# Fitting a nanobody to a DUF2442 protein

How can a binder cover greasy side chains without stranding the charges beside them? This site on a DUF2442 domain-containing protein from Variovorax poses that problem along a helix and its neighboring loops. Burying hydrocarbon is generally favorable, but a polar group cut off from water needs a new partner.

Target sequence: MDEKICFIYSRDRKHRLAIFRRASGAFGSVEEYHFTNDEAGLEGWASFAPRTSYYADLDVAKRESIFDVSWPVGDEGFVSAADLS

Starting nanobody (VHH): QVQLVESGGGLVRTGGSLRLSCAASGSISDDSVFKWYRQAPGLQREWIATISDGRRAKYASSVEGRFTGSRENEETVYLYLNNLEPEDTAVYYCEVVLVRSGRFYWGQGTQVTVSS

The two are predicted to dock like this:
Amino acid sequence: MDEKICFIYSRDRKHRLAIFRRASGAFGSVEEYHFTNDEAGLEGWASFAPRTSYYADLDVAKRESIFDVSWPVGDEGFVSAADLS
Amino acid sequence: QVQLVESGGGLVRTGGSLRLSCAASGSISDDSVFKWYRQAPGLQREWIATISDGRRAKYASSVEGRFTGSRENEETVYLYLNNLEPEDTAVYYCEVVLVRSGRFYWGQGTQVTVSS
Repeated sequence: MDEKICFIYSRDRKHRLAIFRRASGAFGSVEEYHFTNDEAGLEGWASFAPRTSYYADLDVAKRESIFDVSWPVGDEGFVSAADLS
Repeated sequence: QVQLVESGGGLVRTGGSLRLSCAASGSISDDSVFKWYRQAPGLQREWIATISDGRRAKYASSVEGRFTGSRENEETVYLYLNNLEPEDTAVYYCEVVLVRSGRFYWGQGTQVTVSS
């Protein structure tokens, strides 16, 4: 239902903020952290927080995401989800 | 190309006040958010304040109530440091993040030293 559309990463790459589009067409954001589990051979991104934010458009979602994070952003700026493989 | 210059740092006694300035030398044509960080000797850089274009600001708990940020225009922000304590001694940096791209620029920092 929700589709992640772009990310902004922390400089150390341990955090990112994902911007997603809801089925309603509104936008939201969620902070994710990178995890590894060497015993299980797993890695990925997870969040502790529910997806509660609603924004009318993408520029608003981006502004609020940048406002909310307390970590330095990485050199790439926003990265499109479509460009990740 | 945007360059940021912080100024206004200095030596003050405990309880004193300073006003830091951060000025962009290039054009900021888009929506942007300014942030303040500080770095004390031997410690990691610490976020302390974020200032939006609507005069909205938020602060780290360590400085809330004592520090106030304001934005004069698209290229200039201030950070008012009140009731300074020796633990506030650090190099203070500003950062601007351009909203659409997520590109950012840092200043060189300005030293604040608080004596007892």

All structures and binding outcomes here come from computation, not measurement. Numbering runs sequentially along each chain, with no antibody scheme. Residues belong to the binder unless identified as the target's, and CDR1 to CDR3 are its binding loops. Each design is built on and compared with the running best, initially the starting nanobody.

## Glutamate in place of Asp31, tyrosine in place of Asp53, aspartate in place of Gly102

What does one mutation in each CDR do? Computed binding falls steeply, and no reliable pose emerges. Originally, Asp31 forms a salt bridge with target Arg63, Asp53 grazes that arginine, and Gly102 lies near target Ile8 and Phe78. Charge beside those greasy residues could be costly, but the mutations cannot be judged separately.

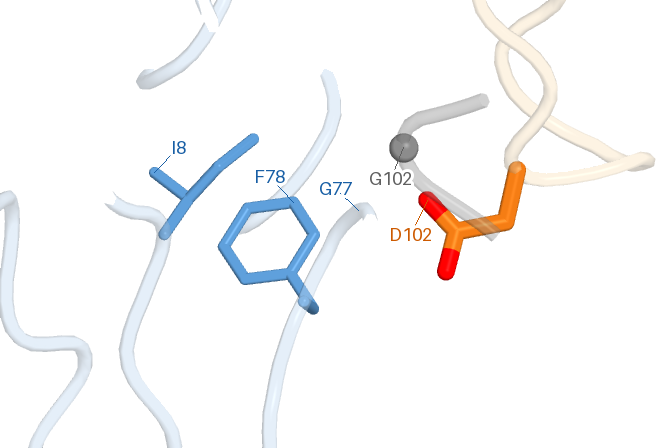
Aspartate in place of Gly102 near target Ile8, Gly77 and Phe78, with the old side chain gray, the new one orange and target residues blue. In every panel, a dashed line is a polar contact in that particular model; some don't hold up in repeat predictions, and the text doesn't count them.

## Asparagine in place of Ser52, methionine in place of Arg56

How does CDR2 respond to this pair? It is predicted to destabilize the complex greatly, leaving the pose uncertain. Both original residues rest against target Phe67, and Arg56 also pairs with target Glu64. Methionine cannot form that salt bridge, though asparagine's added bulk may matter too.

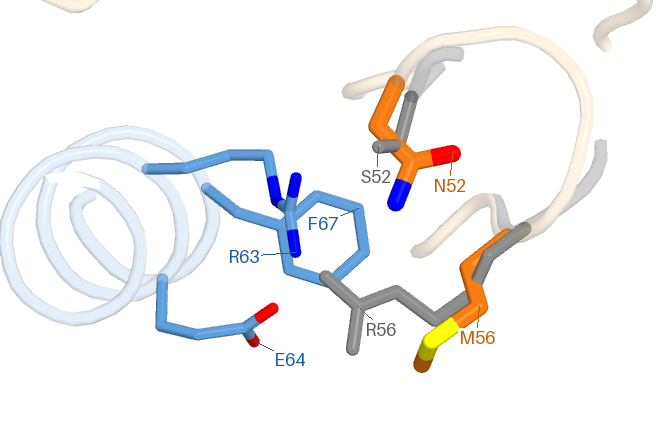
Methionine in place of Arg56 and asparagine in place of Ser52, with target Arg63, Glu64 and Phe67.

## Alanine in place of Ser32

What if CDR1 loses a hydroxyl? Computed binding holds level, and serine stays. Neither residue keeps a lasting contact with the target, which probably explains the indifference.

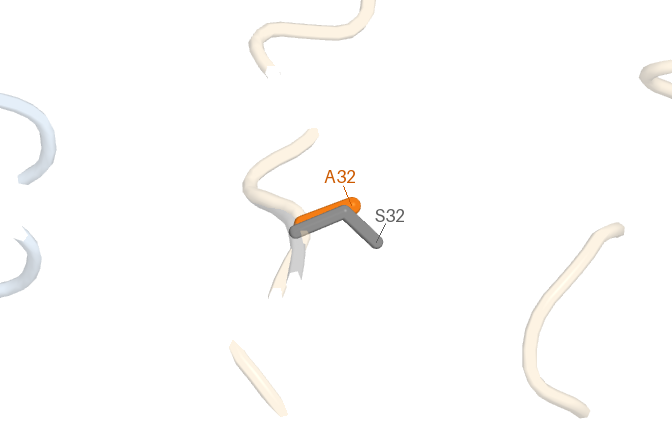
Alanine in place of Ser32, with no target residue near enough to draw.

## Isoleucine in place of Val97

Does an extra carbon in CDR3 matter? The prediction is about even, so valine remains. Both side chains lean on target Ile66, although framework Trp106 now loses contact with target Pro72.

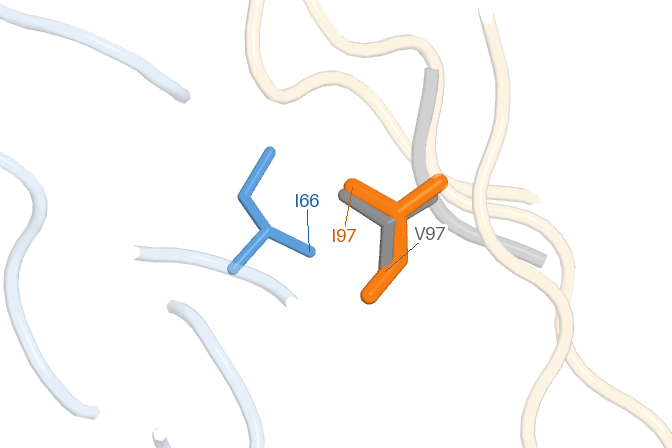
Isoleucine in place of Val97, beside target Ile66.

## Tyrosine in place of Arg56

Can an aromatic ring stand in for this CDR2 arginine? The design comes out far behind in the prediction, with no dependable pose. Tyrosine could in principle stack on target Phe67, but offers target Glu64 no positive charge. This lone mutation suggests that arginine's combination of charge and packing matters.

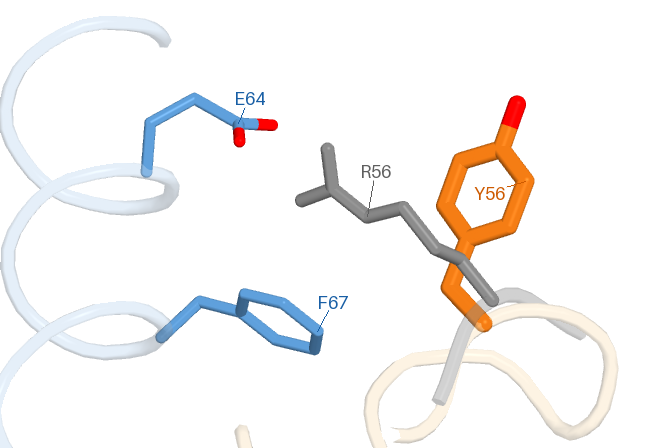
Tyrosine in place of Arg56, with target Glu64 and Phe67.

## Isoleucine in place of Arg56, glutamate in place of Arg100

What follows when CDR2 and CDR3 each give up an arginine? Computed binding goes down, and the binder's placement becomes doubtful. Arg56 pairs with target Glu64 and Arg100 with target Asp59. Neither replacement can do so, and glutamate may repel the aspartate.

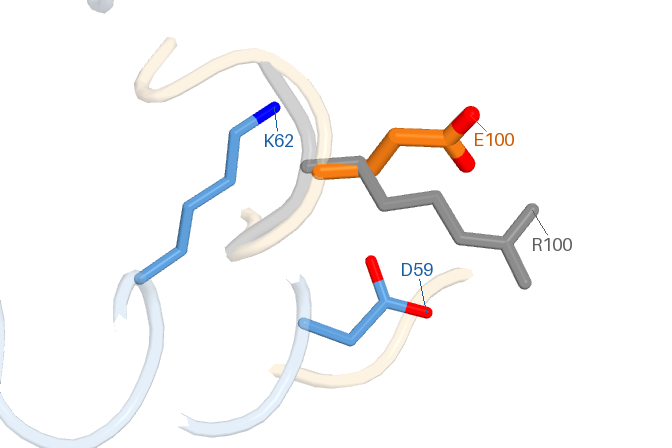
Glutamate in place of Arg100, near target Asp59 and Lys62.

## Tryptophan in place of Arg100

Would a broad ring suit this CDR3 position? It is predicted to destabilize the complex, and the pose is unresolved. Arg100 offers a salt bridge to target Asp59 and a backbone hydrogen bond to target Lys62. Tryptophan keeps the backbone groups, so lost charge or added bulk is the likelier cause.

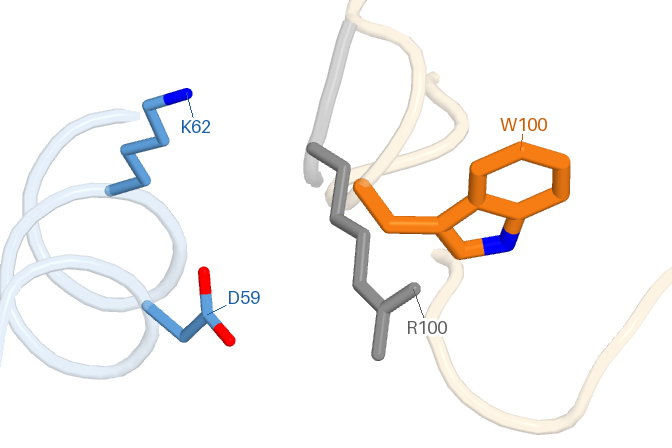
Tryptophan in place of Arg100, near target Asp59 and Lys62.

## Histidine in place of Arg56, proline in place of Ala57, tryptophan in place of Gly102

How do three new rings in CDR2 and CDR3 fare? Computed binding drops sharply, without a trustworthy pose. Mostly neutral histidine is a poor substitute opposite target Glu64. Proline restricts the backbone where Ala57 brushes target Phe67, and tryptophan may crowd target Phe78. Any of these could contribute.

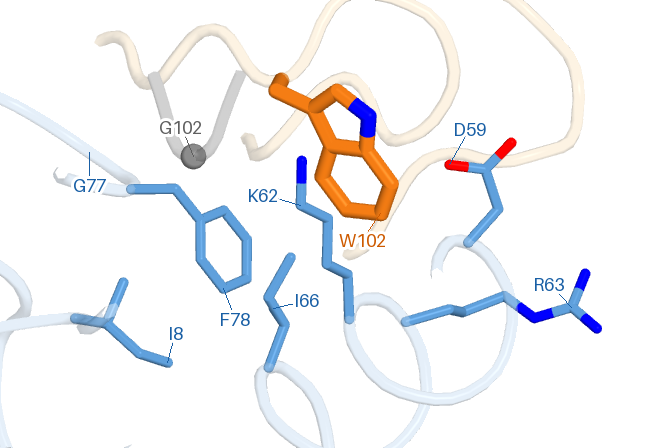
Tryptophan in place of Gly102, with target residues including Ile8, Ile66 and Phe78.

## Tryptophan in place of Lys35 and of Arg100

What about tryptophans in both CDR1 and CDR3? The prediction puts this design far behind and cannot place it reliably. Lys35 donates hydrogen bonds to the backbone of target Ile66 and Val69, an arrangement tryptophan is unlikely to reproduce. Since the position 100 mutation costs less alone, replacing Lys35 probably adds harm.

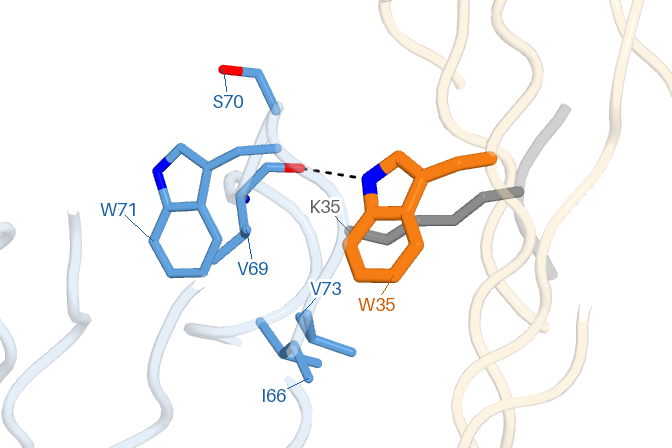
Tryptophan in place of Lys35, with target Ile66, Val69, Ser70, Trp71 and Val73.

## Isoleucine in place of Val99

Does lengthening this CDR3 side chain register? Computed binding is essentially unchanged, and the mutation is not kept. The pose shifts, with isoleucine trading target Ile66 for Asp59. Phe104 gains packing, while Arg100 and Ser101 lose backbone hydrogen bonds, so the changes may cancel.

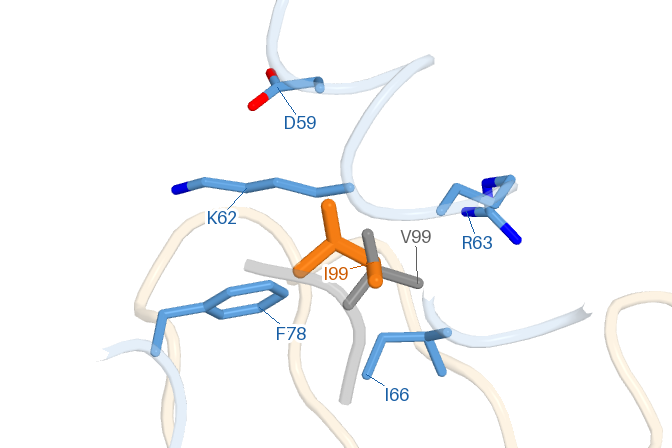
Isoleucine in place of Val99, with target Asp59, Lys62, Arg63, Ile66 and Phe78.

## Tyrosine in place of Asp31

Can CDR1 exchange an acid for a ring? Computed binding goes down, and no convincing pose is found. Tyrosine cannot reproduce the salt bridge to target Arg63, a plausible reason for the loss.

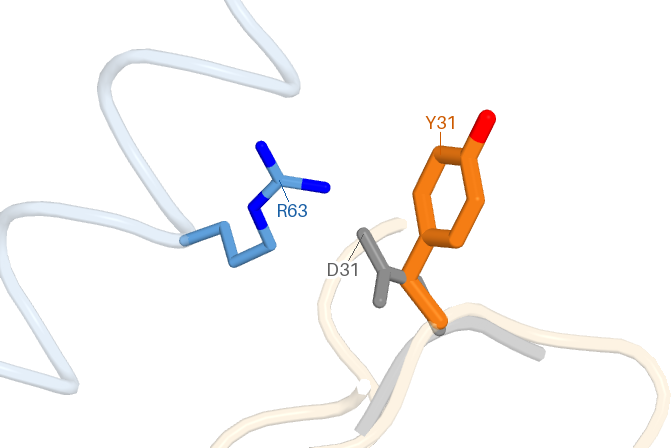
Tyrosine in place of Asp31, beside target Arg63.

## Tryptophan in place of Val97

How does a much larger residue fare here in CDR3? It comes out behind in the prediction, with an uncertain pose. Valine and isoleucine both fit against target Ile66, so tryptophan probably exceeds the available space.

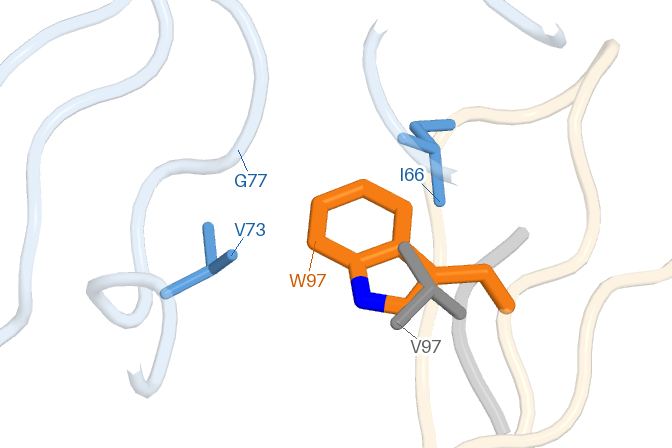
Tryptophan in place of Val97, with target Ile66, Val73 and Gly77.

## Leucine in place of Lys58

Is hydrocarbon enough at this CDR2 position? The mutation is predicted to destabilize the complex and leaves its geometry in doubt. Lys58 lies against target Phe67 and Asp68 and hydrogen-bonds to the latter's backbone. Leucine might supply packing, but lacks the reach and the charged tip.

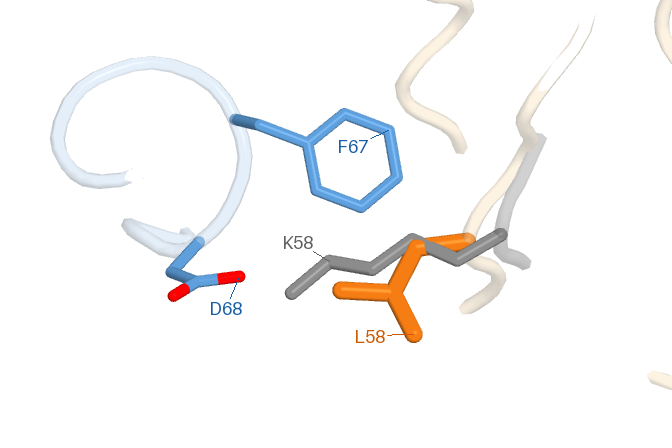
Leucine in place of Lys58, with target Phe67 and Asp68.

## Valine in place of Glu95, isoleucine in place of Val99

What do these CDR3 mutations do together? Computed binding rises greatly, making this the running best. Glu95 only grazes target Val73, and valine makes no lasting contact. Ile99 packs along the target helix and gains a backbone hydrogen bond to target Lys62. Framework Tyr37 now bonds to the backbone of target Trp71, although Arg100 loses its salt bridge.

Isoleucine alone made little difference, which points to Val95 or the combination. Removing a charge from a greasy neighborhood may let the surfaces settle together.

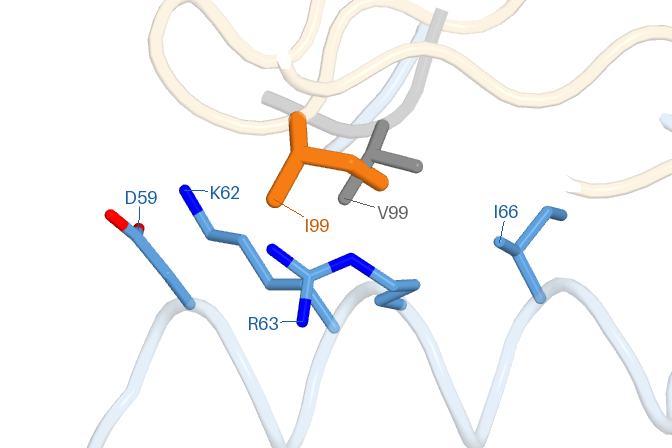
Isoleucine in place of Val99, with target Asp59, Lys62, Arg63 and Ile66.

## Alanine in place of Phe104

What happens when CDR3 sheds a ring? The mutation is predicted to stabilize the complex and joins the running best. Phe104 touches target Ile8, Val73, Gly77 and Phe78, whereas alanine retains only Val73. Meanwhile, Tyr37 and Lys58 gain hydrogen bonds to the backbone of target Ser70 and Phe67, respectively, and some contacts elsewhere disappear. Perhaps the ring hinders better seating.

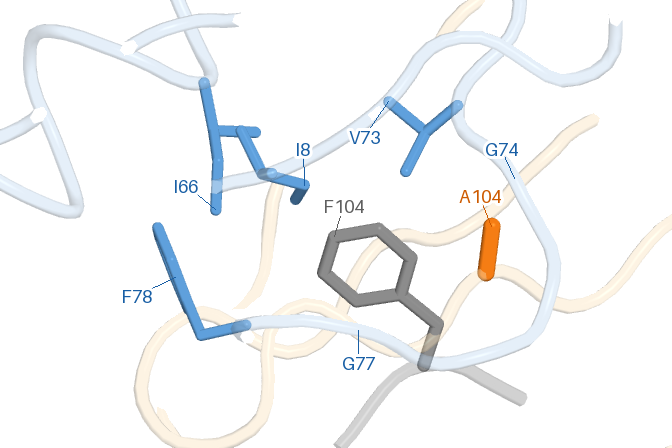
Alanine in place of Phe104, with target residues including Ile8, Val73, Gly77 and Phe78.

## Lysine in place of Arg56, histidine in place of Lys58

Are CDR2's basic residues interchangeable with others? This design falls behind in the prediction. Lys56 preserves both the salt bridge to target Glu64 and the packing on target Phe67. His58 keeps Phe67 packing but loses the backbone hydrogen bonds, making it the likelier, though unproven, cause.

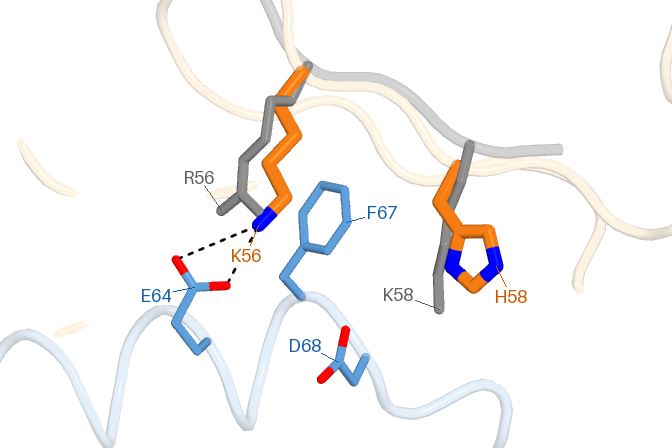
Histidine in place of Lys58 and lysine in place of Arg56, with target Glu64, Phe67 and Asp68.

## Proline in place of Arg56, leucine in place of Ile99

How does a stiffer CDR2 combine with a differently branched CDR3 residue? Computed binding plunges. Proline loses the salt bridge and scarcely reaches target Phe67, while leucine loses contact with target Lys62. Arg55 takes over target Glu64 and Phe67, apparently without making up the deficit.

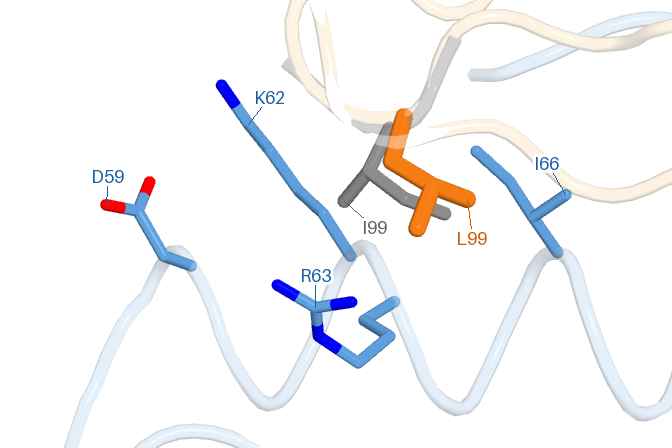
Leucine in place of Ile99, with target Asp59, Lys62, Arg63 and Ile66.

## Leucine in place of Val33, isoleucine in place of Val97, proline in place of Gly102

What does extra hydrocarbon in CDR1 and CDR3 bring? The design comes out ahead in the prediction and becomes the running best. Leu33 reaches target Phe67 as well as Ile66, and position 97 moves from target Ile66 to Val73. Pro102 skims the target loop from Asp75 to Val79 and may stiffen CDR3. Lys58 exchanges its backbone hydrogen bonds for a salt bridge with target Asp68. No single mutation can claim the gain.

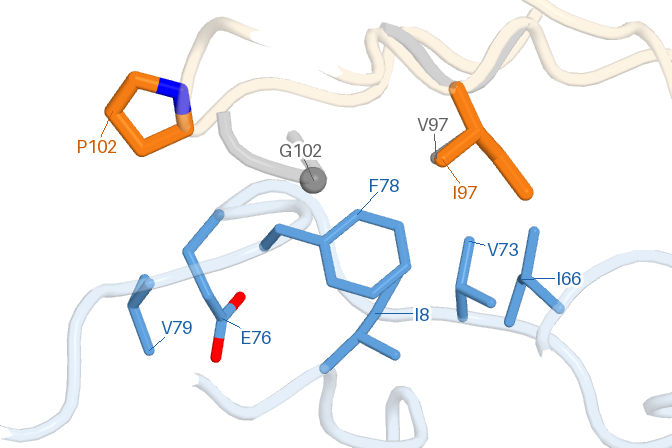
Proline in place of Gly102 and isoleucine in place of Val97, with the old binder laid onto the new pose near target Ile66, Val73, Glu76 and Phe78.

## Tyrosine in place of Arg100, glycine in place of Arg103 and of Ala104

What comes of a ring and two glycines in CDR3? They are predicted to destabilize the complex severely. Tyr100 still touches target Asp59, but without the salt bridge that arginine has by now regained. The glycines preserve backbone hydrogen bonds to target Glu76 and Asp75, though alanine's packing on Asp75 disappears. Added flexibility may compound these losses.

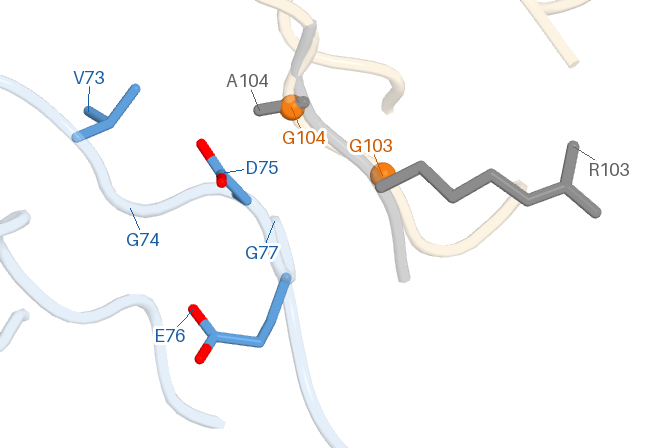
Glycine in place of Ala104 and of Arg103, along target residues Val73 to Gly77.

## What this target wants from a binder

The best design overall carries Leu33, Val95, Ile97, Ile99, Pro102 and Ala104. It comes out far ahead of the start in the prediction, with a confidently modelled interface.

Final sequence: QVQLVESGGGLVRTGGSLRLSCAASGSISDDSLFKWYRQAPGLQREWIATISDGRRAKYASSVEGRFTGSRENEETVYLYLNNLEPEDTAVYYCVVILIRSPRAYWGQGTQVTVSS

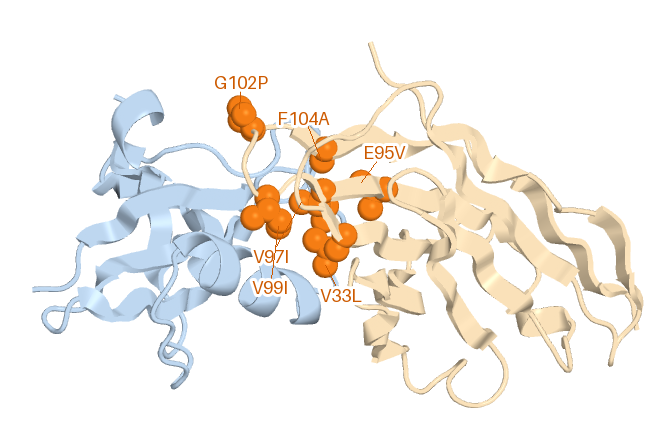
The whole final complex, with the target pale blue, the binder pale orange and side chains that differ from the start as orange spheres.

Along the target helix, the predictions favor complementary charges: Asp31 opposite target Arg63, Arg56 opposite target Glu64, and Arg100 opposite target Asp59. They also favor long lysines, at 35 to reach the target backbone and at 58 beside target Phe67 and Asp68.

For packing, they favor moderate aliphatic side chains at 33, 97 and 99, covering the helix and target Val73. Framework Tyr37, Trp47 and Trp106 cover the target loop from Ser70 to Val73, while the backbone at 103 and 104 pairs with target Glu76 and Asp75.

The favored CDR3 has an uncharged residue at 95 and alanine at 104, and it accommodates proline at 102. The predictions argue against aromatic rings at 31, 56, 97 and 100 and against giving up either lysine. With less certainty, they also discourage loosening CDR3 with glycines.